The target was a SinR family protein from Halobacteria, or possibly a single domain of it. Its site was a largely helical surface on which acidic side chains surrounded a small nonpolar patch. The binder was a 90-residue minibinder.

Target sequence: MTVYEISYDLHEPGQDYEEIHEAIESLGPTFDALESTWLVDVSNKGAGDIADELTGVTDTNDSIVVTQIPKSGGGRWAYRNVSGGLGDWFDEHL

Starting binder: QNHSSSALAKKVLKNADKVAKLVKELPADGEDEGGRLSPAEIELLSVLFPALAAKYAANAGNPKKRKKMTKFIRSMFKNVKRVAKKLLFQ

Co-folded model of the target and the binder:
Amino acid sequence: MTVYEISYDLHEPGQDYEEIHEAIESLGPTFDALESTWLVDVSNKGAGDIADELTGVTDTNDSIVVTQIPKSGGGRWAYRNVSGGLGDWFDEHL
Amino acid sequence: QNHSSSALAKKVLKNADKVAKLVKELPADGEDEGGRLSPAEIELLSVLFPALAAKYAANAGNPKKRKKMTKFIRSMFKNVKRVAKKLLFQ
């Protein structure tokens, strides 16, 4: 199990993000952190595999970044004004 | 605090009878002619991922996009099968 942060920039005005949300949610347990930033706990997939798969539901002008969150030692997090539970989610999945 | 339930697990449980039936009807590897989802795959997609199902239908006339979406959706179905096996067939 590996935790990733997925950030995206969908460039069509008024675009419905439901398709990419469904794709991200299919990867494993998720946390909806920001409008275009999700956290996900994924089995047996690397960051590149995840990014490639998400191109199946995005357009050529959309941007996707997938970053692995380190488990310990150097991994630190902070948040402000995010829906409750992010710290608990990290405690459970990291 | 426990946030371990995934959205996929919740969808599978809410649709347990349909998912259990449809997962058994998915095509075997190597049966993909023309890079199209089978009728059972389309139905499973519609049950679990309705927004993706609509996007797939909208792109069915674009062979490059259709084939790319088919490959991605089958990758999603590998996880669906794993979750269904854990939740429904144990």
């Amino acid at each position: 199990m590996t935790v990733y942060e997925i950030s995206y920039d969908l460039h069509e005005p008024g675009q419905d993000y439901e398709e990419i949300h469904e794709a991200i949610e299919s990867l494993g347990p998720t946390f909806d952190a920001l409008e275009s930033t999700w956290l996900v706990d994924v089995s047996n997939k690397g960051a590149g595999d995840i990014a490639d798969e998400l191109t199946g539901v995005t357009d050529t002008n959309d941007s996707i970044v997938v970053t692995q969150i380190p488990k310990s030692g150097g991994g630190r997090w902070a948040y402000r004004n995010v829906s409750g539970g992010l710290g608990d989610w990290f405690d459970e999945h990291l | 605090q426990n946030h371990s339930s995934s959205a996929l697990a919740k969808k599978v449980l809410k649709n347990a009878d349909k998912v259990a039936k449809l997962v058994k009807e998915l095509p075997a590897d190597g049966e993909d002619e023309g890079g199209r989802l089978s009728p059972a795959e389309i139905e499973l997609l519609s049950v679990l991922f309705p927004a993706l199902a609509a996007k797939y239908a909208a792109n069915a006339g674009n062979p490059k996009k259709r084939k790319k979406m088919t490959k991605f959706i089958r990758s999603m179905f590998k996880n669906v099968k794993r979750v269904a096996k854990k939740l429904l067939f144990q």

All structures and outcomes described here were computed, and none was verified by experiment. Initially, binder helices 3 and 4 made most of the contacts, lying against target residues from Glu18 to Ser26 and from Glu53 to Thr58. Each mutant was made from the best design so far, called the reference, and compared with it.

The first mutant changed asparagine 2 to aspartate and was predicted to bind just like the reference. Asn2, in the binder's N-terminal loop, had only grazed target Glu92, and the aspartate made no lasting contact. Apparently little depended on this encounter, and the starting design remained the reference.

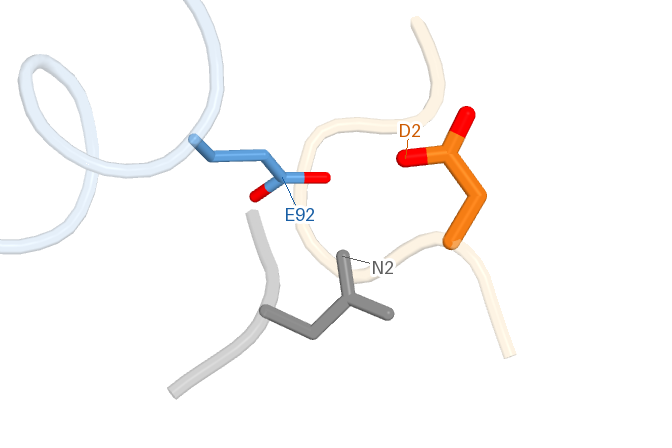
Asparagine 2 to aspartate near Glu92, with the old side chain gray, the new one orange and target residues blue. Dashes in these pictures mark polar contacts in a single prediction; the description keeps to bonds found in a majority of the models.

With lysine 11 changed to leucine, predicted recognition of the target was poorer. Lys11, on helix 1, had brushed target Glu22 and Glu25, whereas the mutant could not be placed reliably. A positive charge near these carboxylates may have helped even without close contact. The lysine was kept.

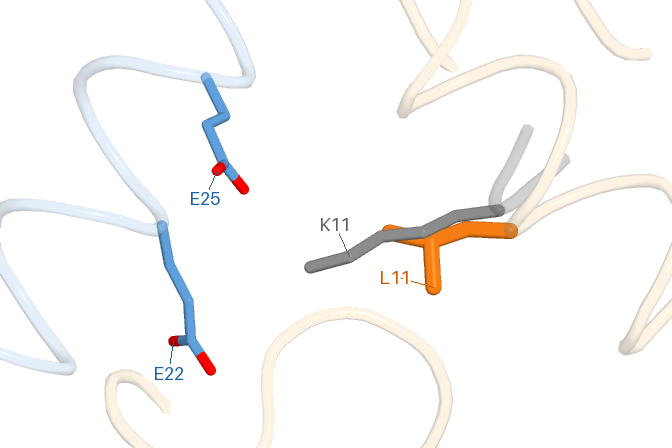
Lysine 11 to leucine, with target Glu22 and Glu25.

Changing asparagine 2 to serine and proline 63 to glutamate had essentially no computed effect. Ser2 lost the faint contact with target Glu92, and position 63, on helix 4, had no steady partner before or after. Both lay outside the main interface, and neither mutation was retained.

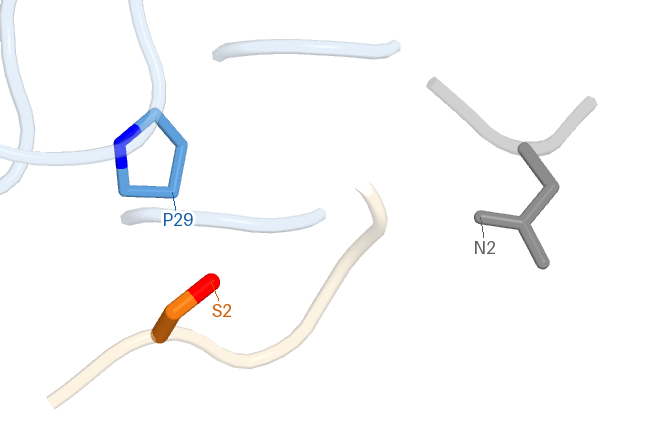
Asparagine 2 to serine, with target Pro29.

For lysine 68 to leucine with asparagine 79 to histidine, the likely result was much worse binding. On helix 4, Lys68 had rested against target Thr55 and Gly56, while Asn79 had hydrogen-bonded to the backbone of target Ser26. No dependable complex emerged. Either loss could have been responsible, and the pair was discarded.

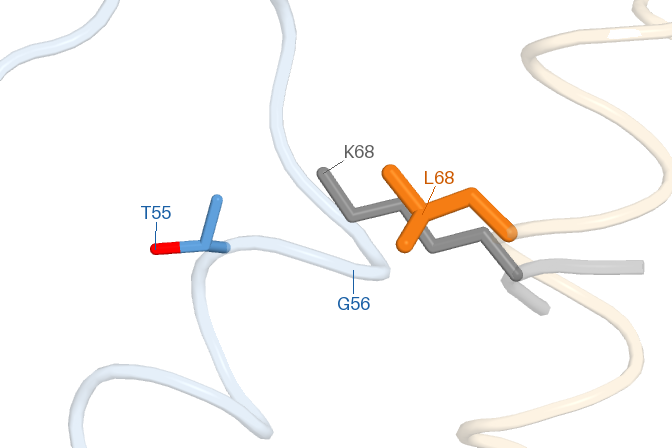
Lysine 68 to leucine, with target Thr55 and Gly56.

The mutant combining alanine 51 to arginine and serine 75 to glycine was predicted to bind far more loosely. Ala51, on helix 3, had sat against target Glu18 and Glu19, its backbone hydrogen-bonded to Glu22. Ser75, on helix 4, had hydrogen-bonded to target Glu53. The mutant's position was uncertain. Arginine may have fitted poorly, or glycine, which lacks the hydroxyl, may have loosened the helix. The reference stood.

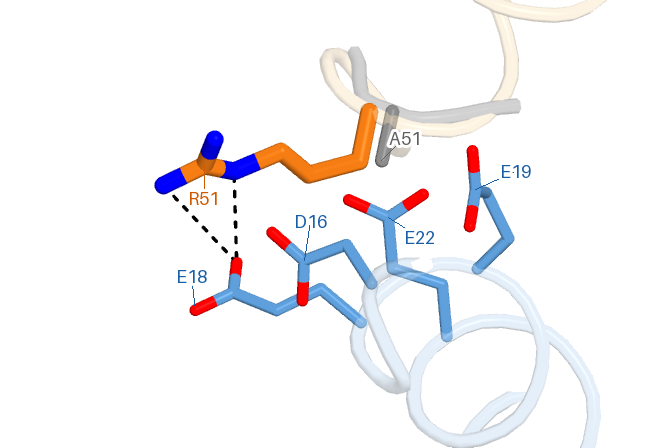
Alanine 51 to arginine, with target Asp16, Glu18, Glu19 and Glu22.

When leucine 52 and serine 75 were both changed to tyrosine, modelled recognition improved. Tyr52, on helix 3, kept the leucine's contacts with target Glu19 and Val57 and its backbone hydrogen bond to Glu22, but packed against Ala23 in place of Glu22. Tyr75 gave up the bond to target Glu53, lay against Leu27 and Lys45, and hydrogen-bonded to the Ser43 backbone. Binder Phe72 exchanged target Val57 for Leu27, and binder Lys68 left Gly56. The rings probably covered more nonpolar surface, although their contributions could not be separated. This mutant became the reference.

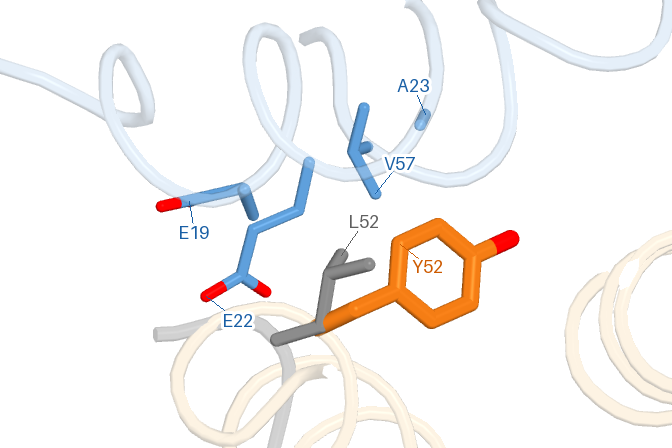
Leucine 52 to tyrosine, with target Glu19, Glu22, Ala23 and Val57.

Alanine 51 to arginine together with tyrosine 52 to isoleucine was computed to be strongly unfavorable. Arg51 kept the alanine's contacts and added packing against target Glu22, while Ile52 traded Glu19 for Glu22. Binder Lys55 even gained salt bridges to target Glu19 and Asp59, and binder Lys65 a hydrogen bond to the Thr55 backbone. These attractive contacts did not explain the decline, and the mutant was rejected.

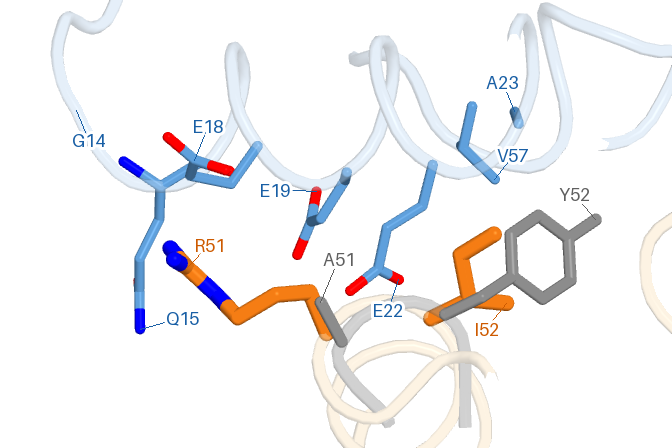
Alanine 51 to arginine and tyrosine 52 to isoleucine, with target residues including Glu18, Glu19, Glu22, Ala23 and Val57.

For alanine 51 to serine alone, much worse binding was expected. Where alanine had fitted against target Glu18 and Glu19, serine left the binder without a well-defined placement. Since only a hydroxyl had been added, the position seemed to need a side chain both small and nonpolar, consistent with the arginine mutants. Alanine stayed.

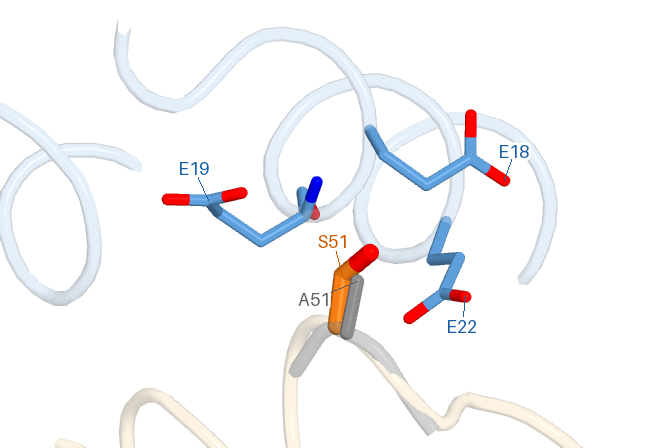
Alanine 51 to serine, with target Glu18, Glu19 and Glu22.

The mutant changing lysine 64 to glutamate was predicted to bind more tightly. Neither side chain at this helix 4 position touched the target steadily. Elsewhere, binder Asn79 gained a hydrogen bond to the backbone of target Leu27, and binder Lys68 lost one to Thr55. The contacts offered no clear explanation, though glutamate might have steadied this lysine-rich helix. The mutant became the reference.

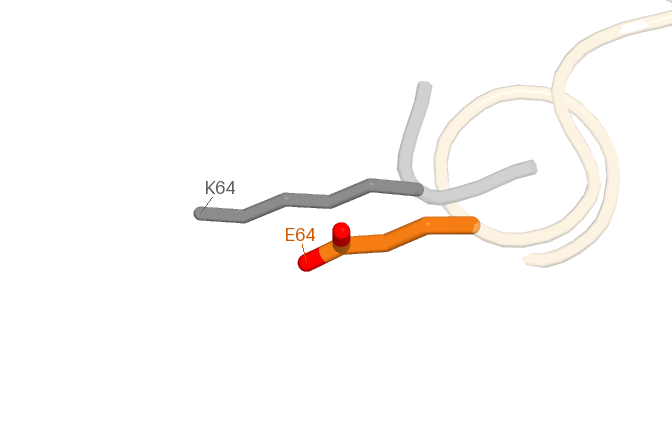
Lysine 64 to glutamate, with no target residue near enough to be drawn.

Alanine 51 to serine was then made in this new background, and predicted recognition was again far poorer. The alanine's fit against target Glu18 and Glu19 gave way to an unreliable model, reinforcing the inference that a polar group was unwelcome here. The mutation was dropped.

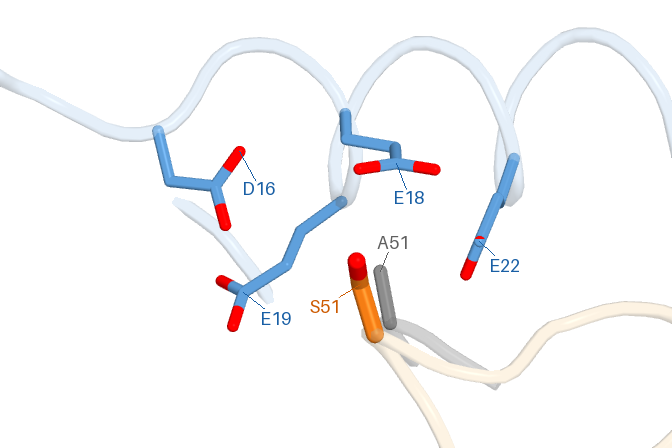
Alanine 51 to serine, with target Asp16, Glu18, Glu19 and Glu22.

Lysine 11 to glutamate with lysine 65 to alanine was highly unfavorable in the prediction. Lys11 had lain near target Glu22 and Glu25, and Lys65, on helix 4, against Gly56. No convincing arrangement remained. Repulsion at position 11 would agree with the earlier leucine result, but shortening Lys65 could also have contributed. Both lysines were kept.

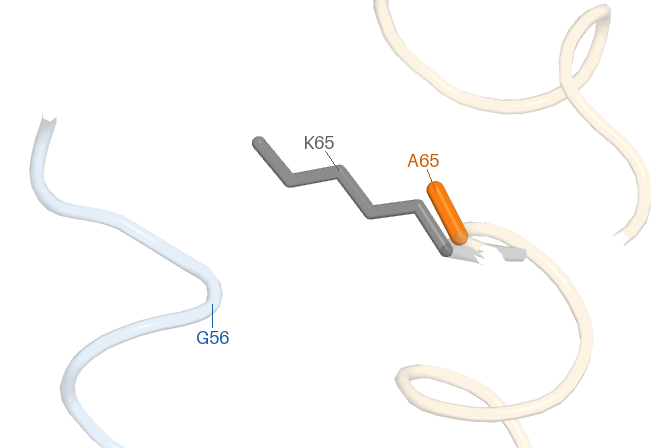
Lysine 65 to alanine, with target Gly56.

For serine 4 to alanine with lysine 55 to tyrosine, the forecast was much worse binding. Ser4, in the N-terminal loop, had only skimmed target Trp89, Glu92 and His93, whereas Lys55, on helix 3, had packed against Val57. The mutant could not be positioned with confidence and was set aside. Its closer contact made position 55 the likelier cause.

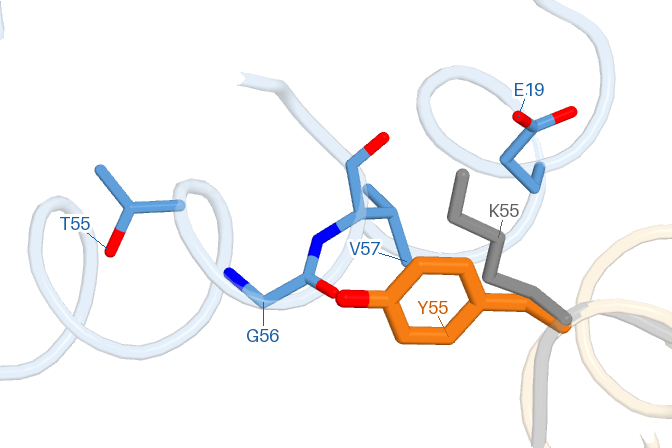
Lysine 55 to tyrosine, with target Glu19, Thr55, Gly56 and Val57.

Pairing lysine 55 to tyrosine with methionine 76 to asparagine gave a mutant predicted to bind far more weakly. Besides replacing the lysine beside target Val57, it put a short polar group where Met76, on helix 4, had covered target Ala23 and Ser26. Either change might account for the lack of a credible complex, and neither was adopted.

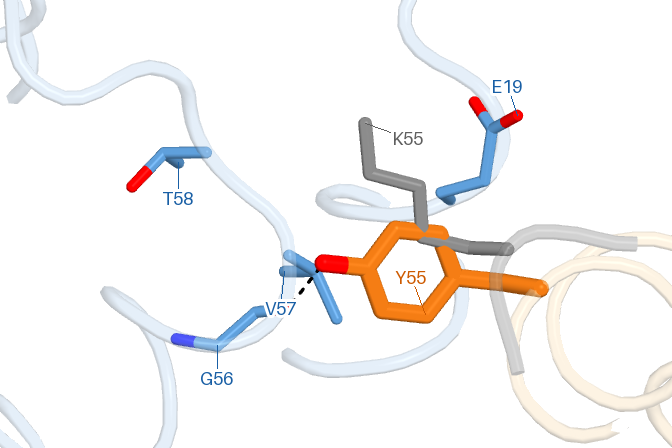
Lysine 55 to tyrosine, with target Glu19, Gly56, Val57 and Thr58.

With alanine 51 changed to arginine and tyrosine 52 returned to leucine, computed recognition was much poorer. Ala51 had contacted target Glu18 and Glu19, and Tyr52 Ala23 and Val57, but the mutant's contacts were indeterminate. Arginine had now accompanied a large decline with different partners, suggesting that its charge could not make up for its bulk. The reference was unchanged.

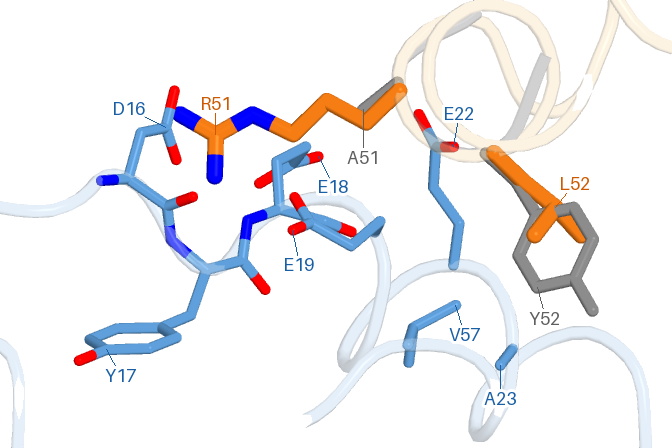
Alanine 51 to arginine and tyrosine 52 to leucine, with target residues including Glu18, Glu19, Glu22, Ala23 and Val57.

Lysine 55 to isoleucine with tyrosine 75 to phenylalanine was modelled as markedly unfavorable, and no trustworthy complex was found. Isoleucine removed a flexible, charged chain from beside target Val57. Phenylalanine kept the ring that had met target Leu27 and Lys45 but lacked the hydroxyl, the presumed link to the Ser43 backbone. The effects could not be disentangled, and both mutations were discarded.

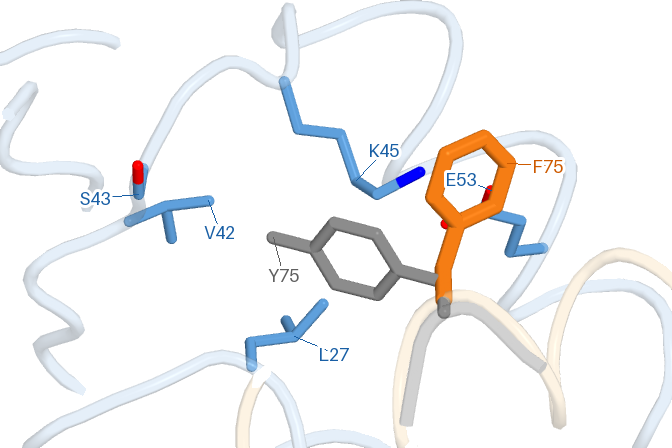
Tyrosine 75 to phenylalanine, with target Leu27, Val42, Ser43, Lys45 and Glu53.

For asparagine 2 to aspartate with phenylalanine 72 to leucine, the likely result was better binding. Asp2 grazed target Glu92, where Asn2 had made no stable contact. On helix 4, Phe72 had touched target Ala23, Leu27 and Glu53, while leucine retained only Ala23. However, binder Asn59 and Lys65 gained hydrogen bonds to the backbones of target Gly56 and Thr58, respectively, and binder Lys68 formed a salt bridge with Asp52. The smaller leucine may have let the helices settle closer, since Asp2 alone had earlier been neutral, but Leu72 was never tested separately. This mutant became the reference.

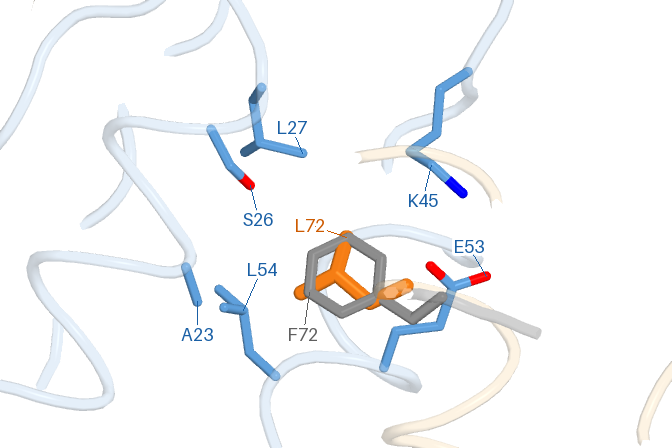
Phenylalanine 72 to leucine, with target Ala23, Ser26, Leu27, Lys45, Glu53 and Leu54.

That design, carrying Asp2, Tyr52, Glu64, Leu72 and Tyr75, was the best overall. It was predicted to bind far better than the starting binder, with a confidently modelled interface.

Final binder: QDHSSSALAKKVLKNADKVAKLVKELPADGEDEGGRLSPAEIELLSVLFPAYAAKYAANAGNPEKRKKMTKLIRYMFKNVKRVAKKLLFQ

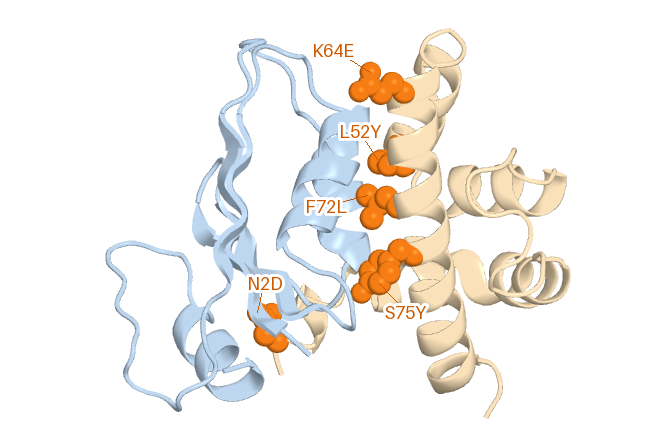
The final complex, with the target pale blue, the binder pale orange and side chains differing from the start as orange spheres.

The predictions favored a binder whose helices 3 and 4 covered target Ala23, Leu27 and Val57 with nonpolar surface. Binder positions 52 and 75 did well together as tyrosines, beside leucine at 72 and methionine at 76. Around them, binder Asn59, Lys65, Tyr75 and Asn79 hydrogen-bonded to the target backbone, and Lys68 paired with target Asp52. Glutamate was preferred to lysine at binder position 64, away from the interface, while position 2 was tolerant.

The clearest preference was for small, nonpolar alanine at binder position 51, against target Glu18 and Glu19. The predictions also argued against removing the charge of binder Lys11 and, on the evidence of double mutants only, against aromatic or branched replacements for Lys55. Acidic as the site was, they did not favor gaining positive charge or salt bridges at the apparent expense of fit.